# Mutating a nanobody against guanylate kinase

The target was guanylate kinase from Eubacteriales: MTASPNKKGTLFVLSGPSGAGKGTLIQRVFELDNSFYYSVSATTREMREGEQDGVNYFFLTREKFEELINKNELLEYTEFCGNYYGTPTRMIDEKLNNGISVILEIETDGASQIKKKRPDCKSIFILPPSYEVLAHRLKKRNTETEEKIQRRLARAKEELLEAEKYDFKVINDELETAAQELLDILKNN

The starting nanobody, numbered sequentially like the target, was: EVQLVESGGGVVQPGGSLRLSCAASGFTLGAYNTYWYRQAAGIERELIAAITVNGVTKYVDSVKGRFTISRDNSENTMYLQMNSLRAEDTGLYYCARQPIYRNPYDPTGSDDSWGQGTLVTVSS

Structure prediction before any mutation:
Amino acid sequence: MTASPNKKGTLFVLSGPSGAGKGTLIQRVFELDNSFYYSVSATTREMREGEQDGVNYFFLTREKFEELINKNELLEYTEFCGNYYGTPTRMIDEKLNNGISVILEIETDGASQIKKKRPDCKSIFILPPSYEVLAHRLKKRNTETEEKIQRRLARAKEELLEAEKYDFKVINDELETAAQELLDILKNN
Amino acid sequence: EVQLVESGGGVVQPGGSLRLSCAASGFTLGAYNTYWYRQAAGIERELIAAITVNGVTKYVDSVKGRFTISRDNSENTMYLQMNSLRAEDTGLYYCARQPIYRNPYDPTGSDDSWGQGTLVTVSS
């Protein structure tokens, strides 16, 4: 073990639409290579049955979370349904400074906040199978009106435009292929 | 097939020590959050210790300072070192795993897996 690593880790910010399979993709990547730090978010909501503090979230009081806001110790945060959610900087910076790359899975608004604060981060957008495949599947099902199909296709087109803001795109069609592609990005940056 | 096999239980006097093992097969232990639970007769299982995918350890207050959870990724095995054992530590001890990202279509954790448990009896 080296006493003083000379190379910093990379902050990877992963985002993508609901239904892209981000969670299963990240889990598969960790089965292939678990040398990365998976970032745990902080929240002020109450811990629920089956959750553990420091595992699913850091469960903070509102006062403690607001202290982090006031001290500028969050990479990003938001308020949702009366509760704060955010990404504390301290543990992330500790891992990066020790040469450990960090995976942060987050919504697109949070990713934008982080890119502004850390322009050297590497952002990755996870997409479901291609727009053409989605369009074909929706029309072939013939269970929805043309209007509903066009709304879903318009949503998919907006997601592709959003993906253009990111450093990398990974299409999660075949899990093993997508996981290897994501892992290659993580290892080469 | 995912399997978790607990071992190392036994009968010990108060103040004694035991080391439990949880051998995993069918998955990479270090890619999951993993837990030790215990169940005393007539009581629901209770979480006692966790080790996260990031290697962070967590303990409930009743075992803090006495129990140590650890993991050996080369042997795909998790351990629970139990020191200063008390009568109330008597019970069946289980290990379990949880994915780092819970599937929204399976919020109850059907991907969680459990072993059959190993019995620890603390009696004078």

All structures and effects described here were predicted by computation and judged at the binding interface, not measured.

## A to S at position 31, Y to Q at position 101

Relative to the starting design, this pair greatly weakened the predicted association. The binder's A31, in CDR1, had rested against target F30 and E31, while Y101, in CDR3, lay on target G23. The mutant could not be placed reliably. Swapping a methyl group and an aromatic ring for polar groups may have spoiled that packing.

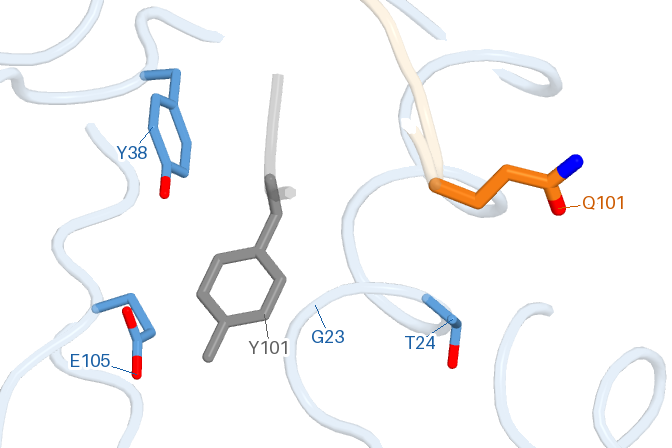
Y to Q at position 101, overlaid on the earlier pose near target G23 and E105, with the old side chain gray, the new one orange and target residues blue. Only one of the repeated predictions is pictured each time, with dashes for its possible hydrogen bonds; only those that persist from model to model count as bonds in the text.

## T to S at position 52

This CDR2 mutation made the predicted interaction much stronger, and the mutant became the incumbent, the best design so far. Both side chains sat against target V55. Elsewhere, binder Y101 gained contact with target T24, and binder K58 left target G54. Dropping threonine's methyl group may have eased the fit, though the contacts hardly explained so large a gain.

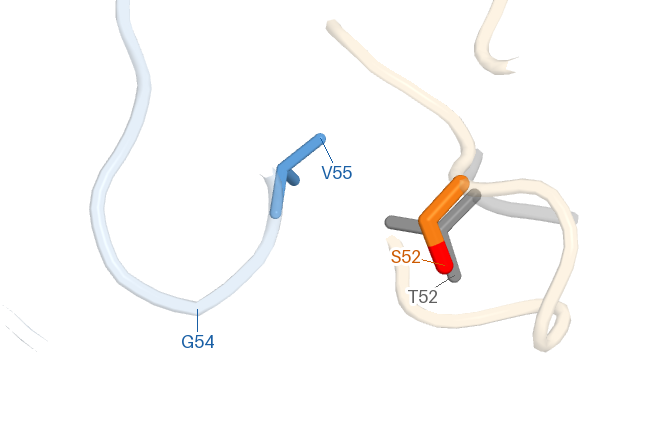
T to S at position 52, beside target G54 and V55.

## Y to D at position 35

This CDR1 change sharply decreased predicted affinity. The tyrosine had covered target V55 and hydrogen-bonded to target N56, but with aspartate no dependable pose emerged. A short, charged side chain was probably a poor substitute for a ring beside hydrophobic valine.

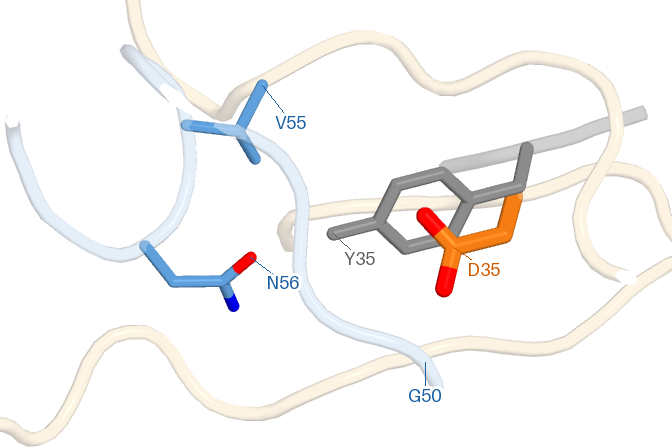
Y to D at position 35, near target V55 and N56.

## P to R at position 104, D to G at position 106

For predicted binding, this CDR3 pair was beneficial, and it was carried forward. Neither old residue had touched the target consistently. R104 formed a salt bridge with target E76, hydrogen-bonded to S41 and T87, leaned on Y85 and bonded through its backbone to Y57. The backbone of binder G106 bonded to target R48, while binder Y105 settled against target T78, F80 and Y85.

Arginine's reach and multiple hydrogen-bond donors plausibly suited this polar site, and removing aspartate may have let the loop bend. The two contributions could not be separated.

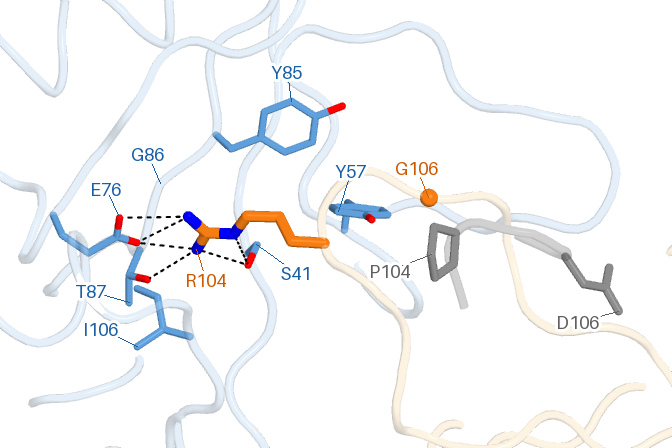
P to R at position 104 and D to G at position 106, with the old binder overlaid on the new pose near target S41, E76 and Y85.

## V to F at position 53, P to R at position 99

Relative to the incumbent, these mutations greatly weakened the modelled association. F53, in CDR2, kept valine's contact with target F30 and added Y37 and Y38, while R99, in CDR3, pressed against target Q27. However, binder N54 lost its hold on target Y38, and binder G30 its backbone bond to target N34. The added bulk may have displaced these neighbours, or losing proline may have loosened CDR3.

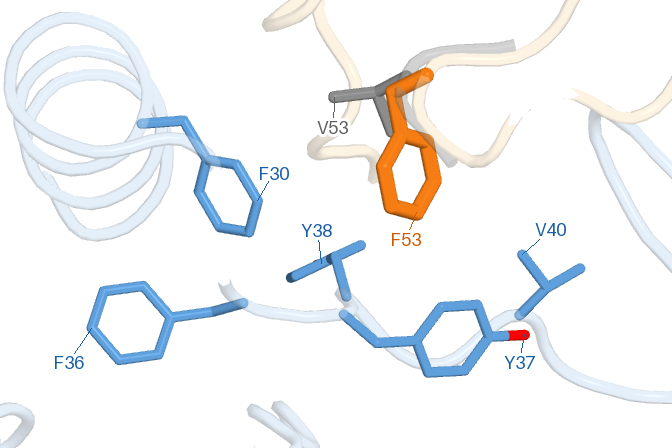
V to F at position 53, near target F30, Y37 and Y38.

## R to K at position 104, Y to S at position 105

Together these made the predicted interaction far weaker, leaving no credible pose. Lysine kept the charge that had paired with target E76 but lacked arginine's branched head. Serine had no ring to lay against target T78, F80 and Y85. The pair probably undermined two adjacent anchors.

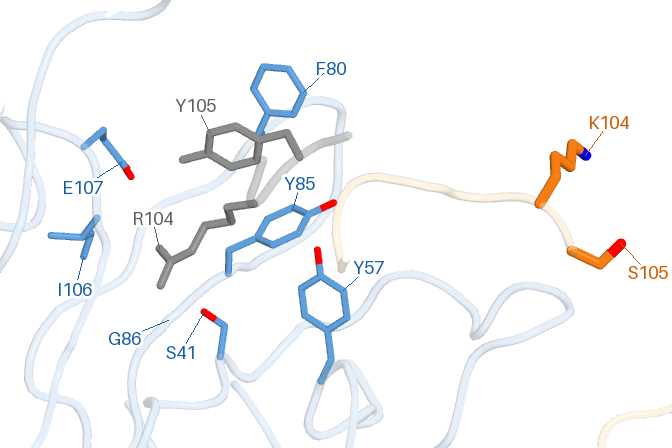
R to K at position 104 and Y to S at position 105, overlaid on the earlier pose near target S41, F80 and Y85.

## N to E at position 54, R to T at position 104

This double change steeply decreased expected affinity, and the binder's placement became uncertain. N54, in CDR2, had hydrogen-bonded to the backbone of target Y38, whereas glutamate's side chain is longer, charged and lacks a donor. Threonine was probably too short to replace arginine's bonds to target S41 and T87, and offered no salt bridge.

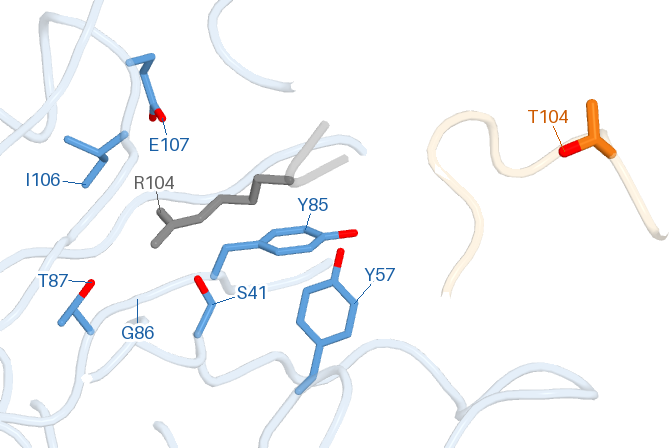
R to T at position 104, overlaid on the earlier pose near target S41, Y85 and T87.

## P to D at position 107

As far as predicted binding went, this CDR3 mutation was highly detrimental. Proline had only grazed target R48, and aspartate made no lasting contact despite that nearby positive charge. Binder T108 also slipped off target E51, and binder N54 stopped packing against target Y38. Proline's value probably lay in shaping the loop.

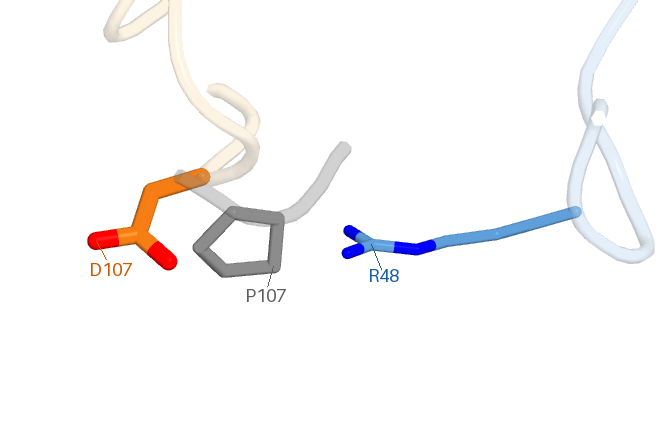
P to D at position 107, near target R48.

## Q to H at position 98

Compared with the incumbent, histidine here weakened the predicted association. The CDR3 glutamine had hydrogen-bonded to target N56, while histidine found no steady partner. Its stiffer ring presumably could not match the reach and angle of the amide.

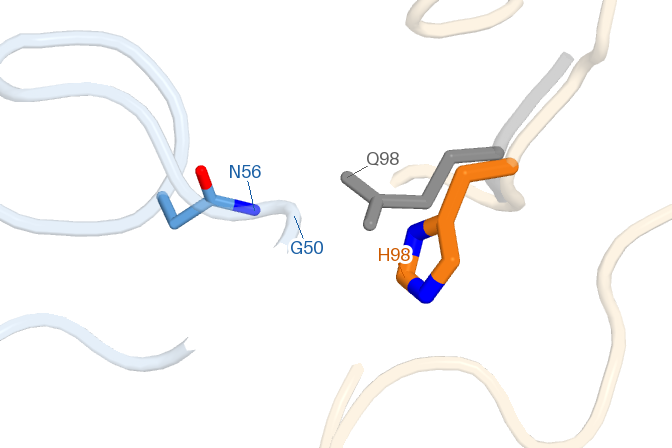
Q to H at position 98, near target G50 and N56.

## R to K at position 102

This CDR3 swap made the modelled interaction neither stronger nor weaker, so the incumbent stayed. Arginine had lain against target N56 and Y57, whereas lysine merely brushed target E105. That packing apparently mattered little in this version of the loop.

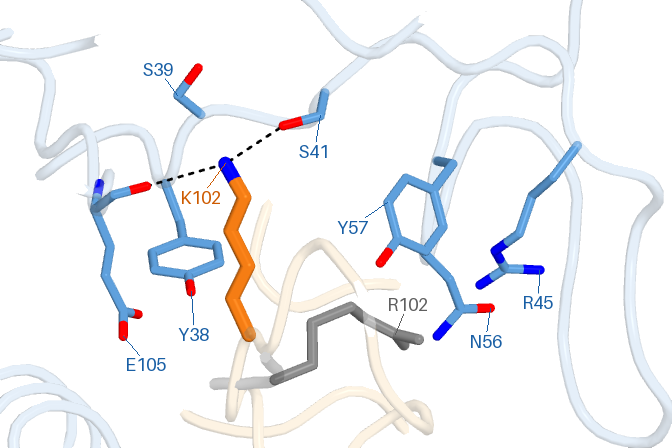
R to K at position 102, near target N56, Y57 and E105.

## G to P at position 109, S to P at position 110

These CDR3 prolines increased predicted affinity and were kept. Neither position consistently touched the target before or after. Instead, new hydrogen bonds joined binder T28 and K58 to the backbones of target E31 and D53, respectively, and binder R102 to target Y57, although binder Y35 lost its bond to target N56. Proline restricts backbone motion, so the pair may have steadied a favorable loop shape.

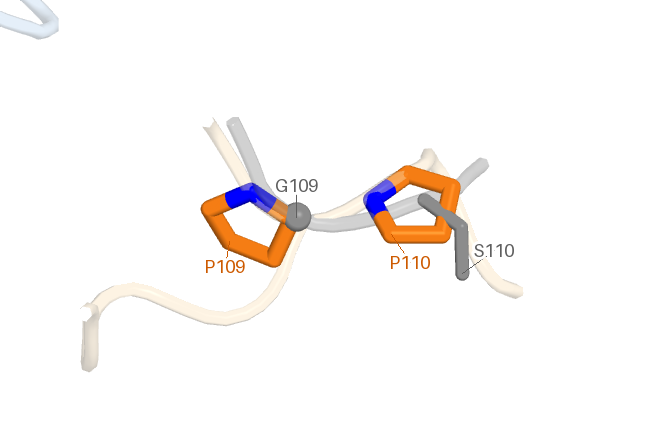
G to P at position 109 and S to P at position 110, with no target residue close enough to draw.

## A to G at position 31, T to P at position 108

In terms of predicted binding, this pair was neutral, and it was not retained. G31 kept the backbone bond to target Q27 but gave up packing against F30 and E31. P108, in CDR3, still touched target E51, without threonine's hydrogen bond. Those lost contacts seemed dispensable, unless the mutations offset each other.

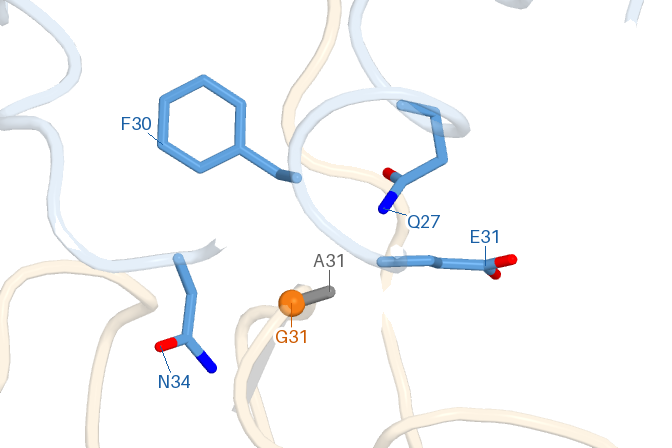
A to G at position 31, near target Q27, F30 and E31.

## Y to I at position 101, R to K at position 104

These mutations weakened the computed association relative to the incumbent. Y101 had fitted against target K22, G23 and E105, but isoleucine only skimmed target Y38. K104 preserved the salt bridge to target E76 while losing the hydrogen bonds to S41 and T87. Charge alone thus did not reproduce arginine's contacts, though the missing ring could also explain the decline.

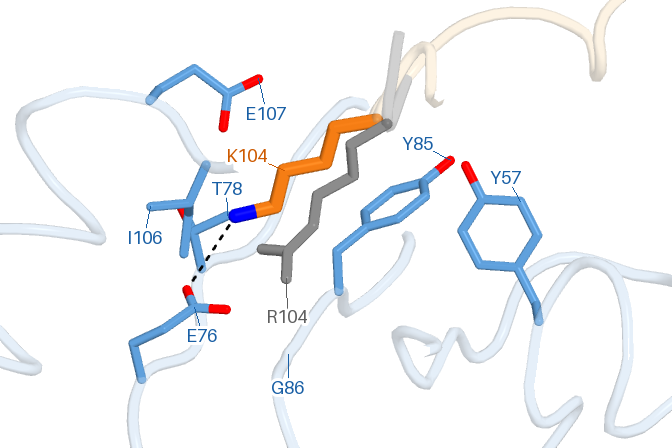
R to K at position 104, near target Y57, E76 and Y85.

## G to W at position 106, T to Y at position 108

The two aromatics made the predicted interaction weaker. W106 reached target F80, but Y108 lost threonine's hold on target E51, and binder R102 came away from target Y57. Accommodating large rings may have distorted this stretch of CDR3.

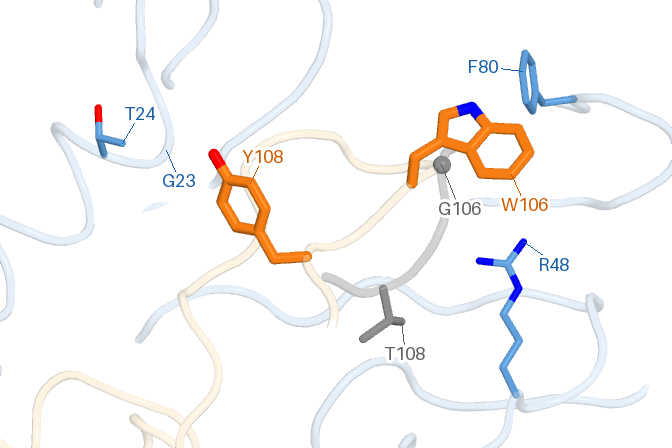
G to W at position 106 and T to Y at position 108, with the old binder overlaid on the new pose near target R48 and F80.

## Y to N at position 32, R to N at position 102

This pair decreased the binder's expected affinity. In CDR1, N32 hydrogen-bonded to target Q27 but lost tyrosine's packing and its bond to target E31. In the incumbent, R102 had formed a salt bridge with target E51 and bonded to Y57, and asparagine did neither. These losses apparently outweighed any relief from removing a positive charge near target R45.

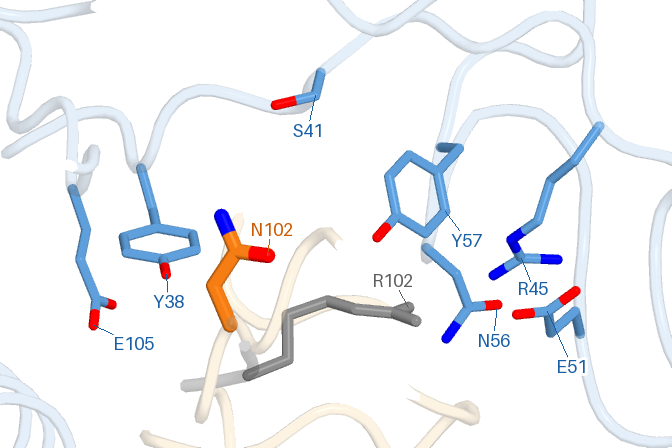
R to N at position 102, near target R45, E51 and Y57.

## A to V at position 31, Q to Y at position 98

For modelled binding, this combination was severely detrimental, and no reliable pose remained. Valine may have crowded target F30 and E31 where alanine had fitted, while tyrosine probably could not reproduce glutamine's bond to target N56.

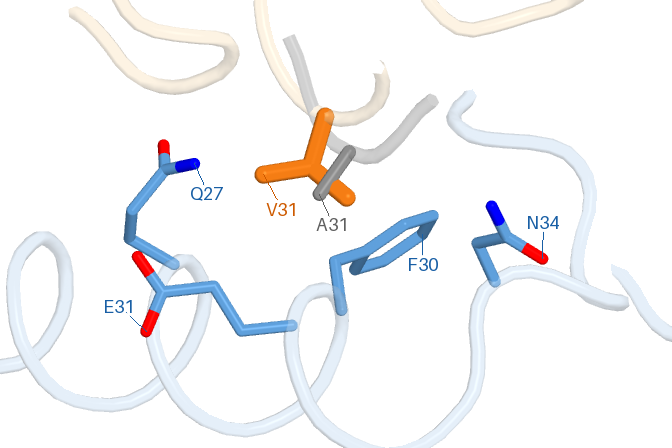
A to V at position 31, near target F30 and E31.

## N to R at position 54, G to K at position 106

Against the incumbent, these mutations greatly weakened the predicted association. R54 left target Y37 and Y38 for the target's S35 backbone and I100, while K106 made a backbone bond to target Y57. Binder T28 lost target E31, and binder S52 lost target V55, suggesting that the longer side chains unsettled both CDR1 and CDR2.

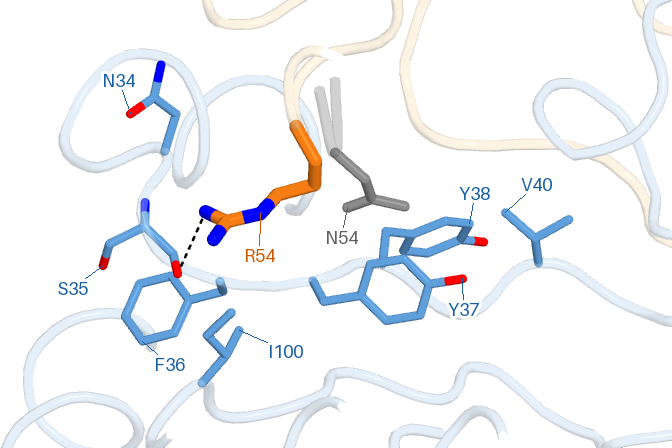
N to R at position 54, near target S35, Y38 and I100.

## The best design

The best design combined T to S at position 52, P to R at 104, D to G at 106, G to P at 109 and S to P at 110. It was predicted to bind far better than the start.

Its sequence was: EVQLVESGGGVVQPGGSLRLSCAASGFTLGAYNTYWYRQAAGIERELIAAISVNGVTKYVDSVKGRFTISRDNSENTMYLQMNSLRAEDTGLYYCARQPIYRNRYGPTPPDDSWGQGTLVTVSS

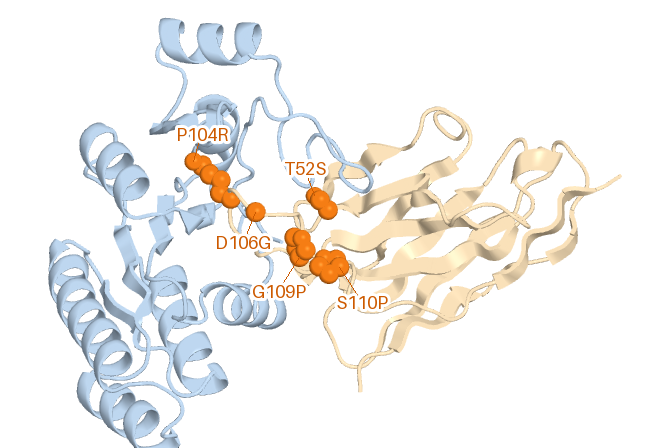
The final complex, with the target pale blue, the binder pale orange and side chains that differ from the start as orange spheres.

## What this target wants from a binder

In CDR3, the predictions favored arginine at 104, linking target E76, S41 and T87, beside a tyrosine at 105 lying on target T78, F80 and Y85. They also favored glutamine at 98 for target N56 and, on evidence from paired mutations only, tyrosine at 101 against target G23. Prolines at 107, 109 and 110 seemed to help through loop shape, and position 102 tolerated lysine before the last two were added.

In the other loops, the predictions favored tyrosine at 35 and a small serine at 52, both near target V55. The best design also kept a ring at 32 against target Q27 and E31, a compact hydrophobe at 53 on target F30, and a short amide at 54 bonded to the backbone of target Y38.

The clearest thing to avoid was aspartate at binder position 35 or 107. Larger side chains at 31, 53, 54 and 106 also fared poorly, though always alongside a second mutation. New contacts did not improve predicted binding when they came at the expense of well-placed anchors.